Q: The target is the exodeoxyribonuclease 7 small subunit from Acanthopleuribacteraceae.

Target sequence: MEQQTPDKQPGFEERLALLEQIVEKLDATDVPLEEAIGFYEDGIKLSASLHKTLEQAQERIELLTQAGQDIMETEPFEAQADA

Starting nanobody, numbered sequentially along the chain: QVQLQESGGGLVQAGGSLRLSCAASGNTSSIFVMGWYRQAPGKEREFVAGILGSGVAFYADSVKGRFTISRDNAKNTVYLQMNSLKPEDTAVYYCAVSDDVKDYLGGAPDYWGQGTQVTVSS

Predicted structure:
């Protein structure tokens, strides 16, 4: 079975790259307060969008893991967890 | 309840420039990302550029270095400066806005404009 990263959603890597840009702008010297607030607000919205994508991928991984466990529990195997 | 009005399209020779504008009105408080999509005849609508409330911009690879997006939050207006235009840039350009970059990049922004024609002659 192929090892997969979390489900890819439209523009996941682009959203992550945008979040990284925002972090760089907040780390810059002499950022005026109103600009920093704008960058922070953008960062919050991007982070929420990315987090929801990761939750959806985690749910899918959990479903696959449960299905694999159910198969192993119902089949006669000689290789199993004798630990 | 957001209305989008594009302007600035037209006919231009290859190598030329155009500047598109799109003004948003109505309940604009939910707008996070603004930008542009385009659709050439016989093709699917494709992402061109977007810009966040802070002014952070992002572009399709095909237009990077030639197009510049900017935003005036006081006027709720987004601009697309298109330089070094090529015949393959010929399309209807649609203003688009969303409250989530995921939906915007996924081709499902919350609101679309009516479109403005850009034609680049060779």
């Amino acid at each position: 079975m192929e090892q997969q990263t979390p489900d890819k959603q439209p523009g996941f890597e682009e959203r992550l790259a945008l979040l990284e840009q925002i972090v760089e702008k907040l780390d810059a010297t002499d950022v005026p307060l109103e600009e920093a607030i704008g960058f922070y607000e953008d960062g919050i919205k991007l982070s929420a969008s990315l987090h929801k994508t990761l939750e959806q991928a985690q749910e899918r991984i959990e479903l696959l893991t449960q299905a694999g466990q159910d198969i192993m529990e119902t089949e006669p195997f000689e290789a199993q967890a004798d630990a | 309840q957001v209305q989008l009005q594009e302007s600035g399209g037209g006919l231009v020779q290859a190598g030329g420039s155009l500047r598109l504008s799109c003004a948003a009105s109505g309940n604009t408080s939910s707008i996070f990302v603004m930008g542009w999509y385009r659709q050439a005849p016989g093709k699917e609508r494709e992402f061109v550029a977007g810009i966040l409330g802070s002014g952070v911009a992002f572009y399709a690879d095909s237009v990077k270095g030639r197009f510049t997006i900017s935003r005036d939050n006081a006027k709720n207006t987004v601009y697309l400066q298109m330089n070094s235009l090529k015949p393959e840039d010929t399309a209807v350009y649609y203003c688009a806005v969303s409250d989530d970059v995921k939906d915007y990049l996924g081709g499902a922004p919350d609101y679309w404009g009516q479109g403005t024609q850009v034609t680049v002659s060779s």

A: All structures and binding outcomes here are computed from modelled interfaces, not measured.

Q: The first round changes the nanobody's valine 56 to threonine in CDR2 and lysine 102 to proline in CDR3. What happens?

A: The pair is predicted to diminish binding. Val56 lies against the target's Lys25 and Phe39, whereas threonine only hydrogen-bonds to Lys25. Lys102 meets the target's Gln9 and Arg15, while proline just grazes Gln9 and Pro10. The nanobody shifts, and its Val101 leaves the target's Leu46. Lost nonpolar contact may be the cost, but neither change can be singled out. The starting design remains the current lead.

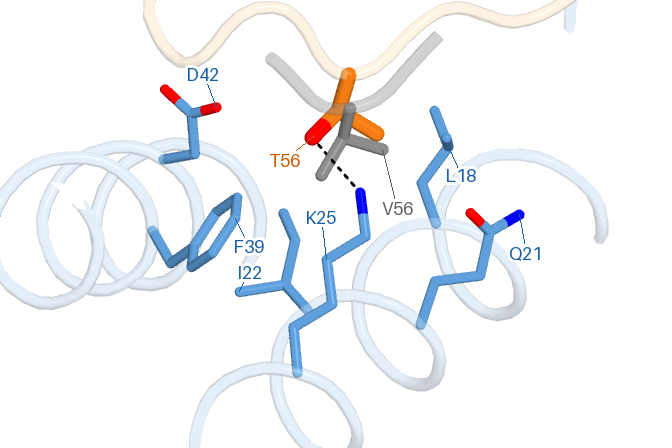
Valine 56 to threonine near the target's Lys25 and Phe39, with the old side chain gray, the new one orange and target residues blue. Only one of the repeated predictions is pictured each time, with dashes for its possible hydrogen bonds; only those that persist from model to model count as bonds in the text.

Q: What about phenylalanine 32 to tyrosine in CDR1, with valine 101 to isoleucine and lysine 102 to phenylalanine in CDR3?

A: This is predicted to be very damaging. In the current lead, Phe32 rests on the target's Asp42 and Lys45, and Val101 on Arg15 and Leu46. The variant has no reliable placement, so its contacts cannot explain the result.

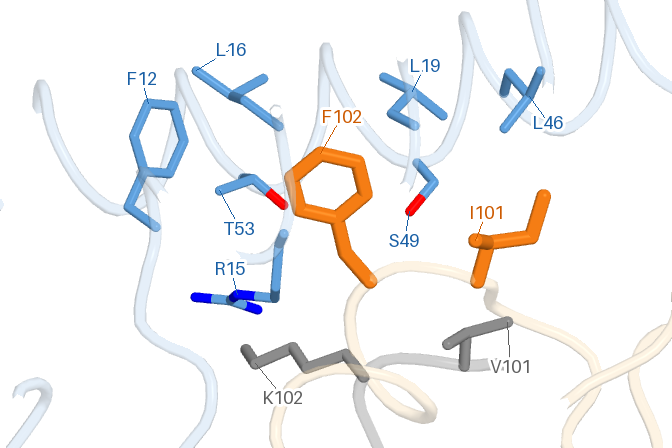
Lysine 102 to phenylalanine and valine 101 to isoleucine, near the target's Arg15 and Leu46.

Q: And alanine 57 to tyrosine and phenylalanine 58 to arginine in CDR2, plus lysine 102 to arginine?

A: Binding is predicted to diminish sharply. Ala57 only skims the target's Leu18 and Gln21, while Phe58 sits on Leu18. A charged arginine could be a poor partner for that leucine, but the new complex is too uncertain to tell.

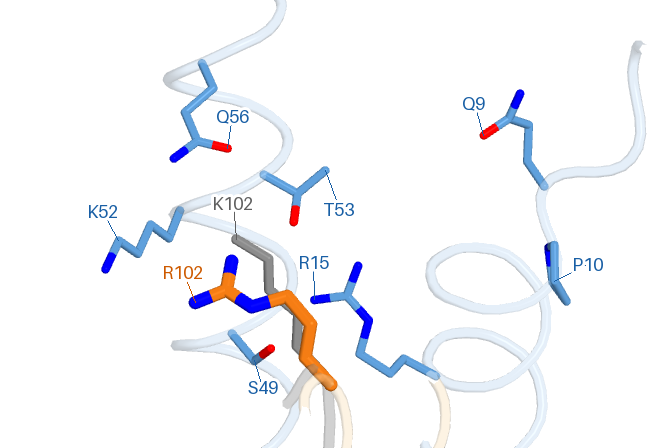
Lysine 102 to arginine, near the target's Gln9 and Arg15.

Q: How does valine 101 to isoleucine fare alone?

A: It is predicted to be tolerated, with no clear gain. Isoleucine meets the target's Arg15 and Leu46 just as valine does, so the extra carbon seems to add little. The current lead keeps valine.

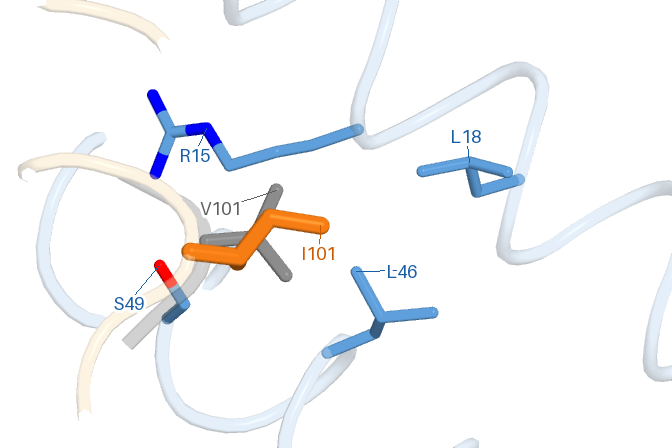
Valine 101 to isoleucine, beside the target's Arg15 and Leu46.

Q: Next come leucine 52 to alanine and glycine 53 to tyrosine in CDR2, and leucine 105 to tyrosine in CDR3.

A: These are predicted to be very harmful. Leu52 ordinarily leans on the target's Asp42, Gly53 brushes it, and Leu105 covers the target's Gly11. Trimming one side chain while adding bulky rings may spoil the fit, though no dependable arrangement emerges to show it.

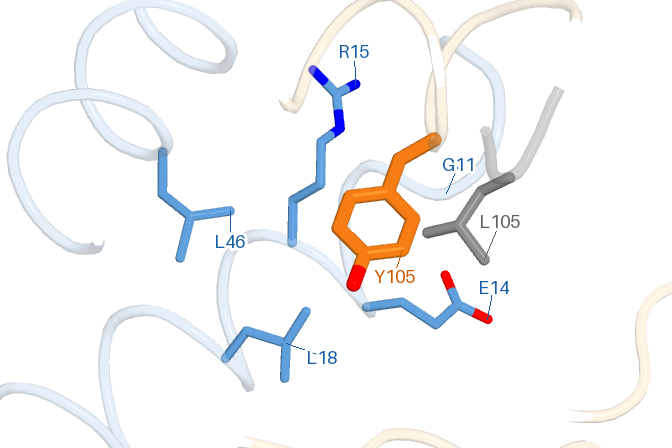
Leucine 105 to tyrosine, overlaid on the earlier pose near the target's Gly11 and Arg15.

Q: Suppose leucine 105 to tyrosine comes with leucine 52 to serine and valine 101 to threonine?

A: That is also predicted to diminish binding greatly. Nonpolar side chains facing the target's Gly11, Asp42, Arg15 and Leu46 give way to ones bearing hydroxyls, which may be costly to bury. With the docking unresolved, this is only a guess.

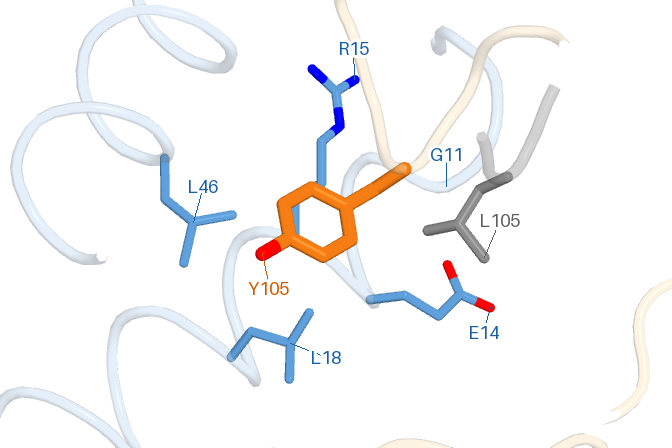
Leucine 105 to tyrosine, laid onto the earlier pose beside the target's Gly11, Glu14 and Leu18.

Q: What of phenylalanine 32 to asparagine with leucine 52 to phenylalanine?

A: The combination is predicted to be highly damaging. Both original residues touch the target's Asp42, and Phe32 also meets Lys45. A ring at 52 apparently cannot replace the one at 32, although the variant's position is too doubtful to read contacts from.

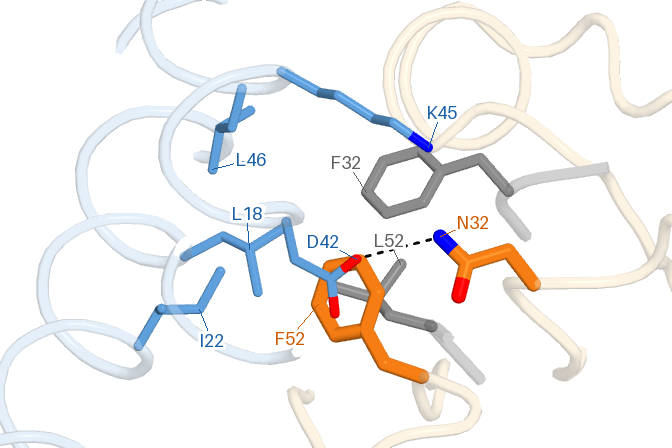
Leucine 52 to phenylalanine and phenylalanine 32 to asparagine, near the target's Asp42 and Lys45.

Q: And leucine 105 to lysine by itself?

A: It is predicted to be harmful. Leucine covers the target's Gly11, but lysine finds no lasting partner. The nanobody moves, and its Lys102 loses the target's Arg15. Glycine leaves the helix surface exposed, which probably suits a nonpolar neighbour better than a charged one.

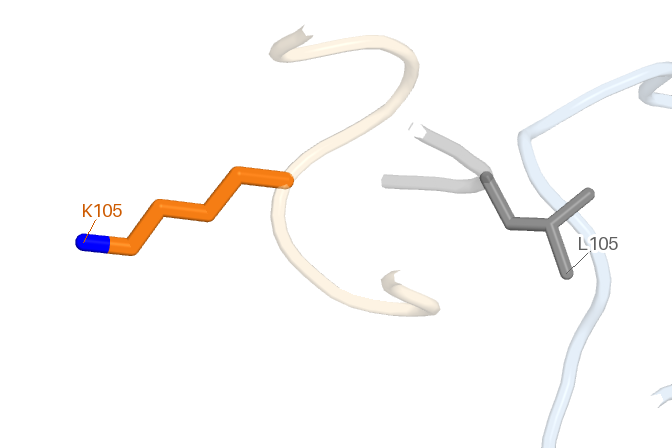
Leucine 105 to lysine, with the old binder laid onto the new pose and no target residue close enough to draw.

Q: How about phenylalanine 32 to arginine, with glycine 106 to aspartate in CDR3?

A: Together they are predicted to diminish binding severely. Phe32 lies between the target's Asp42 and Lys45, and Gly106 lightly touches Pro10. Arginine might pair with Asp42 or repel Lys45, but no trustworthy complex settles the matter.

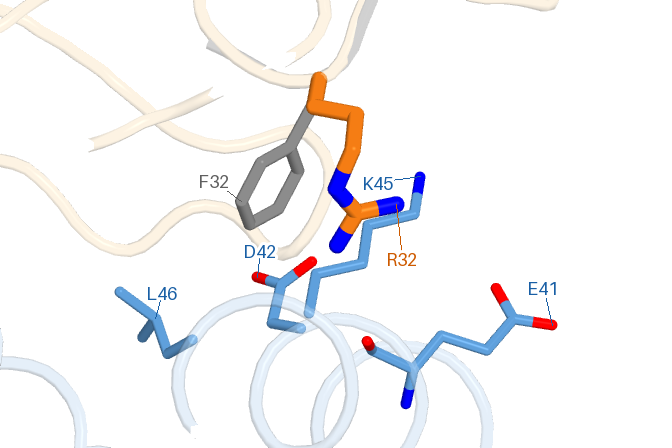
Phenylalanine 32 to arginine, overlaid on the earlier pose near the target's Asp42 and Lys45.

Q: What does serine 54 to alanine do in CDR2?

A: It is predicted to boost binding. Alanine keeps serine's contacts with the target's Gly38 and Phe39 and its backbone hydrogen bond to Asp42. The side-chain hydrogen bond to Asp42 goes, as does the nanobody's Leu52 contact there. A plain methyl group may suit this snug, nonpolar spot better than a hydroxyl that must shed water. This becomes the current lead.

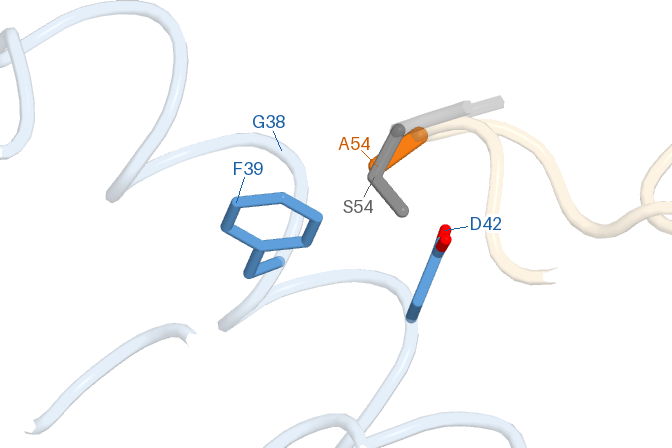
Serine 54 to alanine, beside the target's Gly38, Phe39 and Asp42.

Q: Then glycine 53 to proline with valine 56 to leucine?

A: The pair is predicted to be advantageous. Gly53 makes a backbone hydrogen bond to the target's Asp42, whereas proline rests its ring there and may stiffen CDR2. Position 56 trades the target's Lys25 and Phe39 for Leu18 and Ile22, keeping Gln21. Both changes join the current lead.

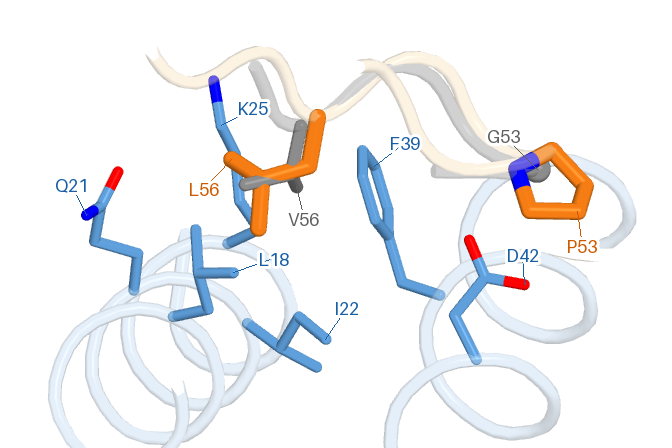
Valine 56 to leucine and glycine 53 to proline, near the target's Leu18, Ile22 and Asp42.

Q: In CDR3, what about serine 98 to alanine, valine 101 to alanine and lysine 102 to alanine?

A: This round is predicted to be helpful. Position 98 has no stable target contact either way. Ala101 and Ala102 still meet the target's Arg15, and while position 101 gives up Leu46, the nanobody's Phe32 now reaches it. Removing a positive charge beside Arg15 could help, but the credit cannot be divided. All three enter the current lead.

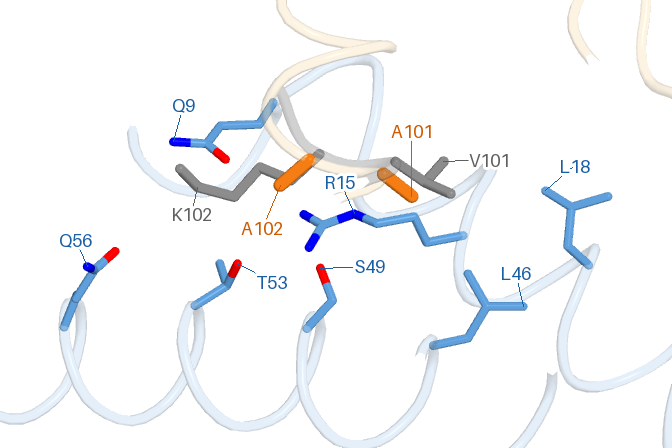
Lysine 102 to alanine and valine 101 to alanine, near the target's Arg15 and Leu46.

Q: What if leucine 56 to valine restores the original residue?

A: That is predicted to be harmless, leaving binding about level. Valine returns to the target's Lys25 and Phe39 in place of Leu18 and Ile22, still touching Gln21. Either patch seems to serve, which suggests Pro53 supplied most of that earlier pair's gain. Leu56 stays.

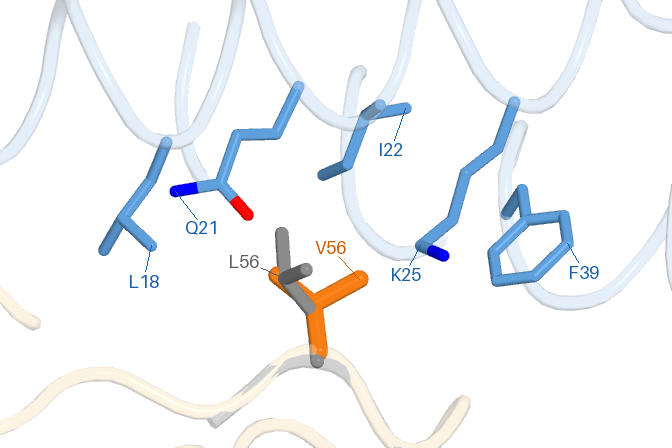
Leucine 56 to valine, among the target's Leu18, Gln21, Lys25 and Phe39.

Q: Take phenylalanine 32 to tryptophan, leucine 52 to isoleucine and alanine 101 to serine.

A: The set is predicted to be very damaging. Tryptophan keeps the target's Lys45 and Leu46, reaches Pro10 and hydrogen-bonds to Asp42, but Ile52 loses Leu46 and Ser101 loses Arg15. The nanobody shifts, and its Ala54 leaves the target's Gly38. Its Asp99 salt bridge to Lys45 and Asp100 hydrogen bond to Ser49 also break. New contacts with the target's Gln9 and Lys25 evidently do not compensate.

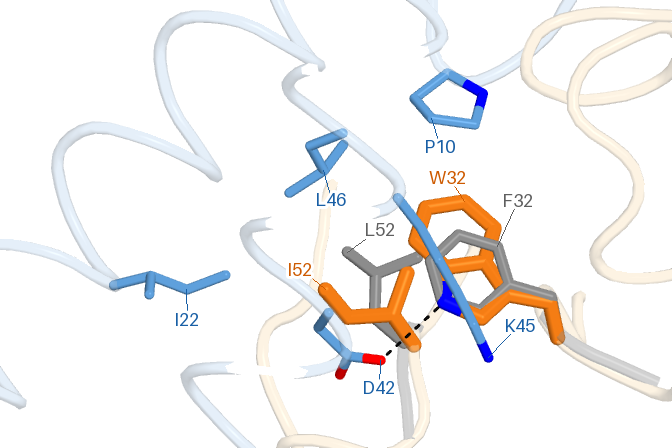
Phenylalanine 32 to tryptophan and leucine 52 to isoleucine near the target's Asp42, Lys45 and Leu46, with the old binder laid onto the new pose.

Q: And phenylalanine 32 to leucine alone?

A: Binding is predicted to diminish greatly. Phenylalanine spans the target's Asp42, Lys45 and Leu46, while leucine retains only Lys45, and the nanobody's Asp99 loses its salt bridge to that lysine. Being nonpolar seems insufficient here without the ring's flat, broad shape.

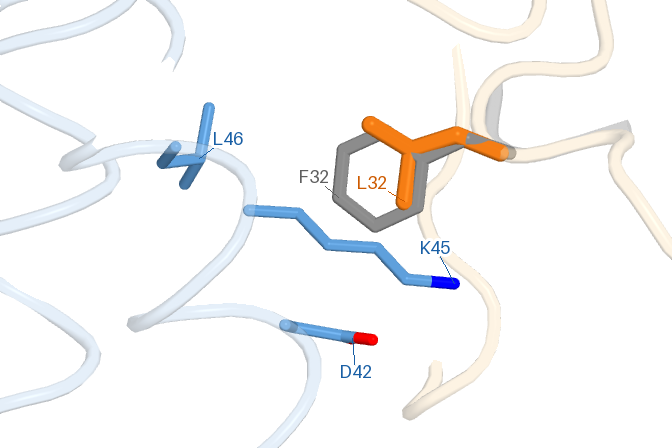
Phenylalanine 32 to leucine, beside the target's Asp42, Lys45 and Leu46.

Q: What happens with leucine 105 to aspartate?

A: It is predicted to be severely harmful. Leucine lies against the target's Gly11 and Arg15, and aspartate holds neither, despite arginine's opposite charge. The nanobody slips, breaking the links from its Asp99 and Asp100 to the target's Lys45, Ser49 and Lys52. Given the lysine result too, this site appears to disfavor either charge.

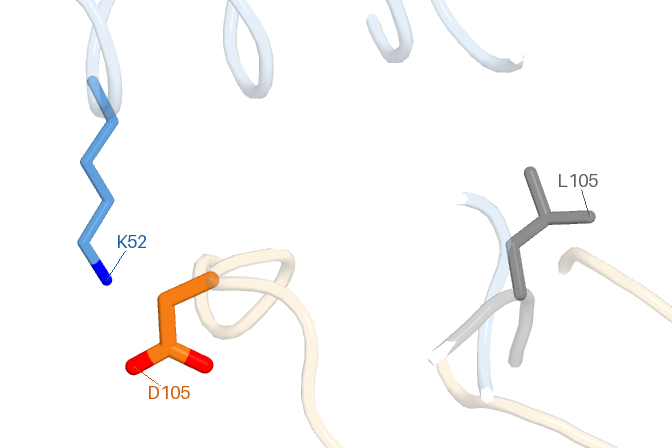
Leucine 105 to aspartate with the target's Lys52, the old binder laid onto the new pose.

Q: How do aspartate 100 to asparagine and alanine 101 to glycine fare in CDR3?

A: They are predicted to diminish binding steeply. Asp100 hydrogen-bonds to the target's Ser49 and forms a salt bridge with Lys52, and Ala101 touches Arg15. Neither replacement keeps a steady contact. As the nanobody moves, its Asp99 also loses Lys45 and its Leu105 loses Gly11. Lost charge, a floppier loop or both could be responsible.

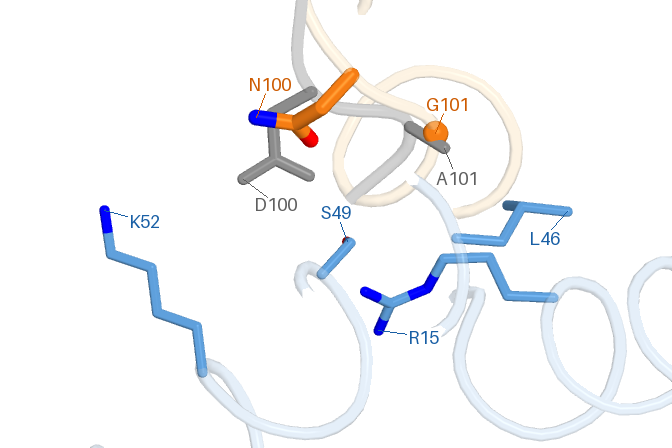
Aspartate 100 to asparagine and alanine 101 to glycine, near the target's Arg15, Ser49 and Lys52.

Q: And phenylalanine 58 to threonine?

A: This is predicted to be tolerated, without improving matters. Threonine still touches the target's Leu18, while the nanobody's Leu56 moves from Leu18 to Phe39. A ring seems dispensable here, though the current lead retains Phe58.

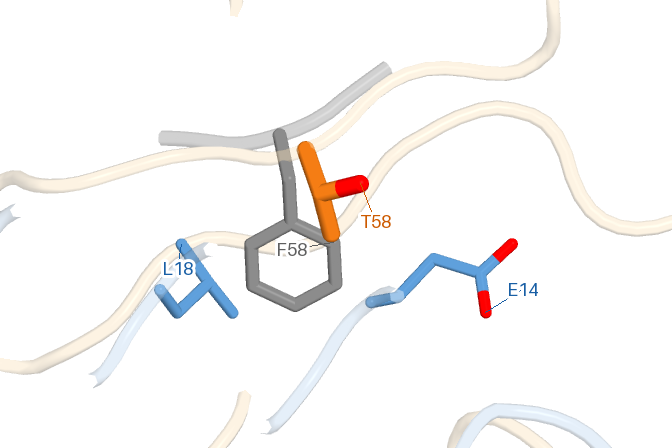
Phenylalanine 58 to threonine, near the target's Glu14 and Leu18.

Q: Which design is best overall?

A: The one carrying Pro53, Ala54, Leu56, Ala98, Ala101 and Ala102. Its interface is confidently modelled, and it is predicted to bind far better than the starting nanobody.

Its sequence: QVQLQESGGGLVQAGGSLRLSCAASGNTSSIFVMGWYRQAPGKEREFVAGILPAGLAFYADSVKGRFTISRDNAKNTVYLQMNSLKPEDTAVYYCAVADDAADYLGGAPDYWGQGTQVTVSS

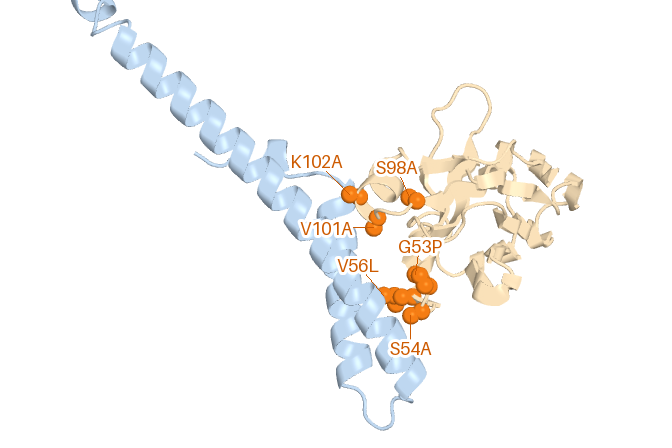
The final complex, with the target pale blue, the nanobody pale orange and side chains that differ from the start as orange spheres.

Q: What does this target want from a binder?

A: The predictions favor a close, largely nonpolar fit against its helices. The nanobody's Phe32 spans the target's Asp42, Lys45 and Leu46, with Leu52 alongside, and its Leu105 covers Gly11 and Arg15. In CDR2, they favor proline at 53 against the target's Asp42 and alanine at 54 against Gly38 and Phe39. Position 56 accepts leucine or valine, and 58 phenylalanine or threonine.

In CDR3, alanines at 101 and 102 suffice beside the target's Arg15, while Asp99 and Asp100 supply negative charge for its Lys45 and Lys52. The predictions argue against swapping the ring at 32 for leucine, putting a charge at 105, or making changes that pull those aspartates from their partners.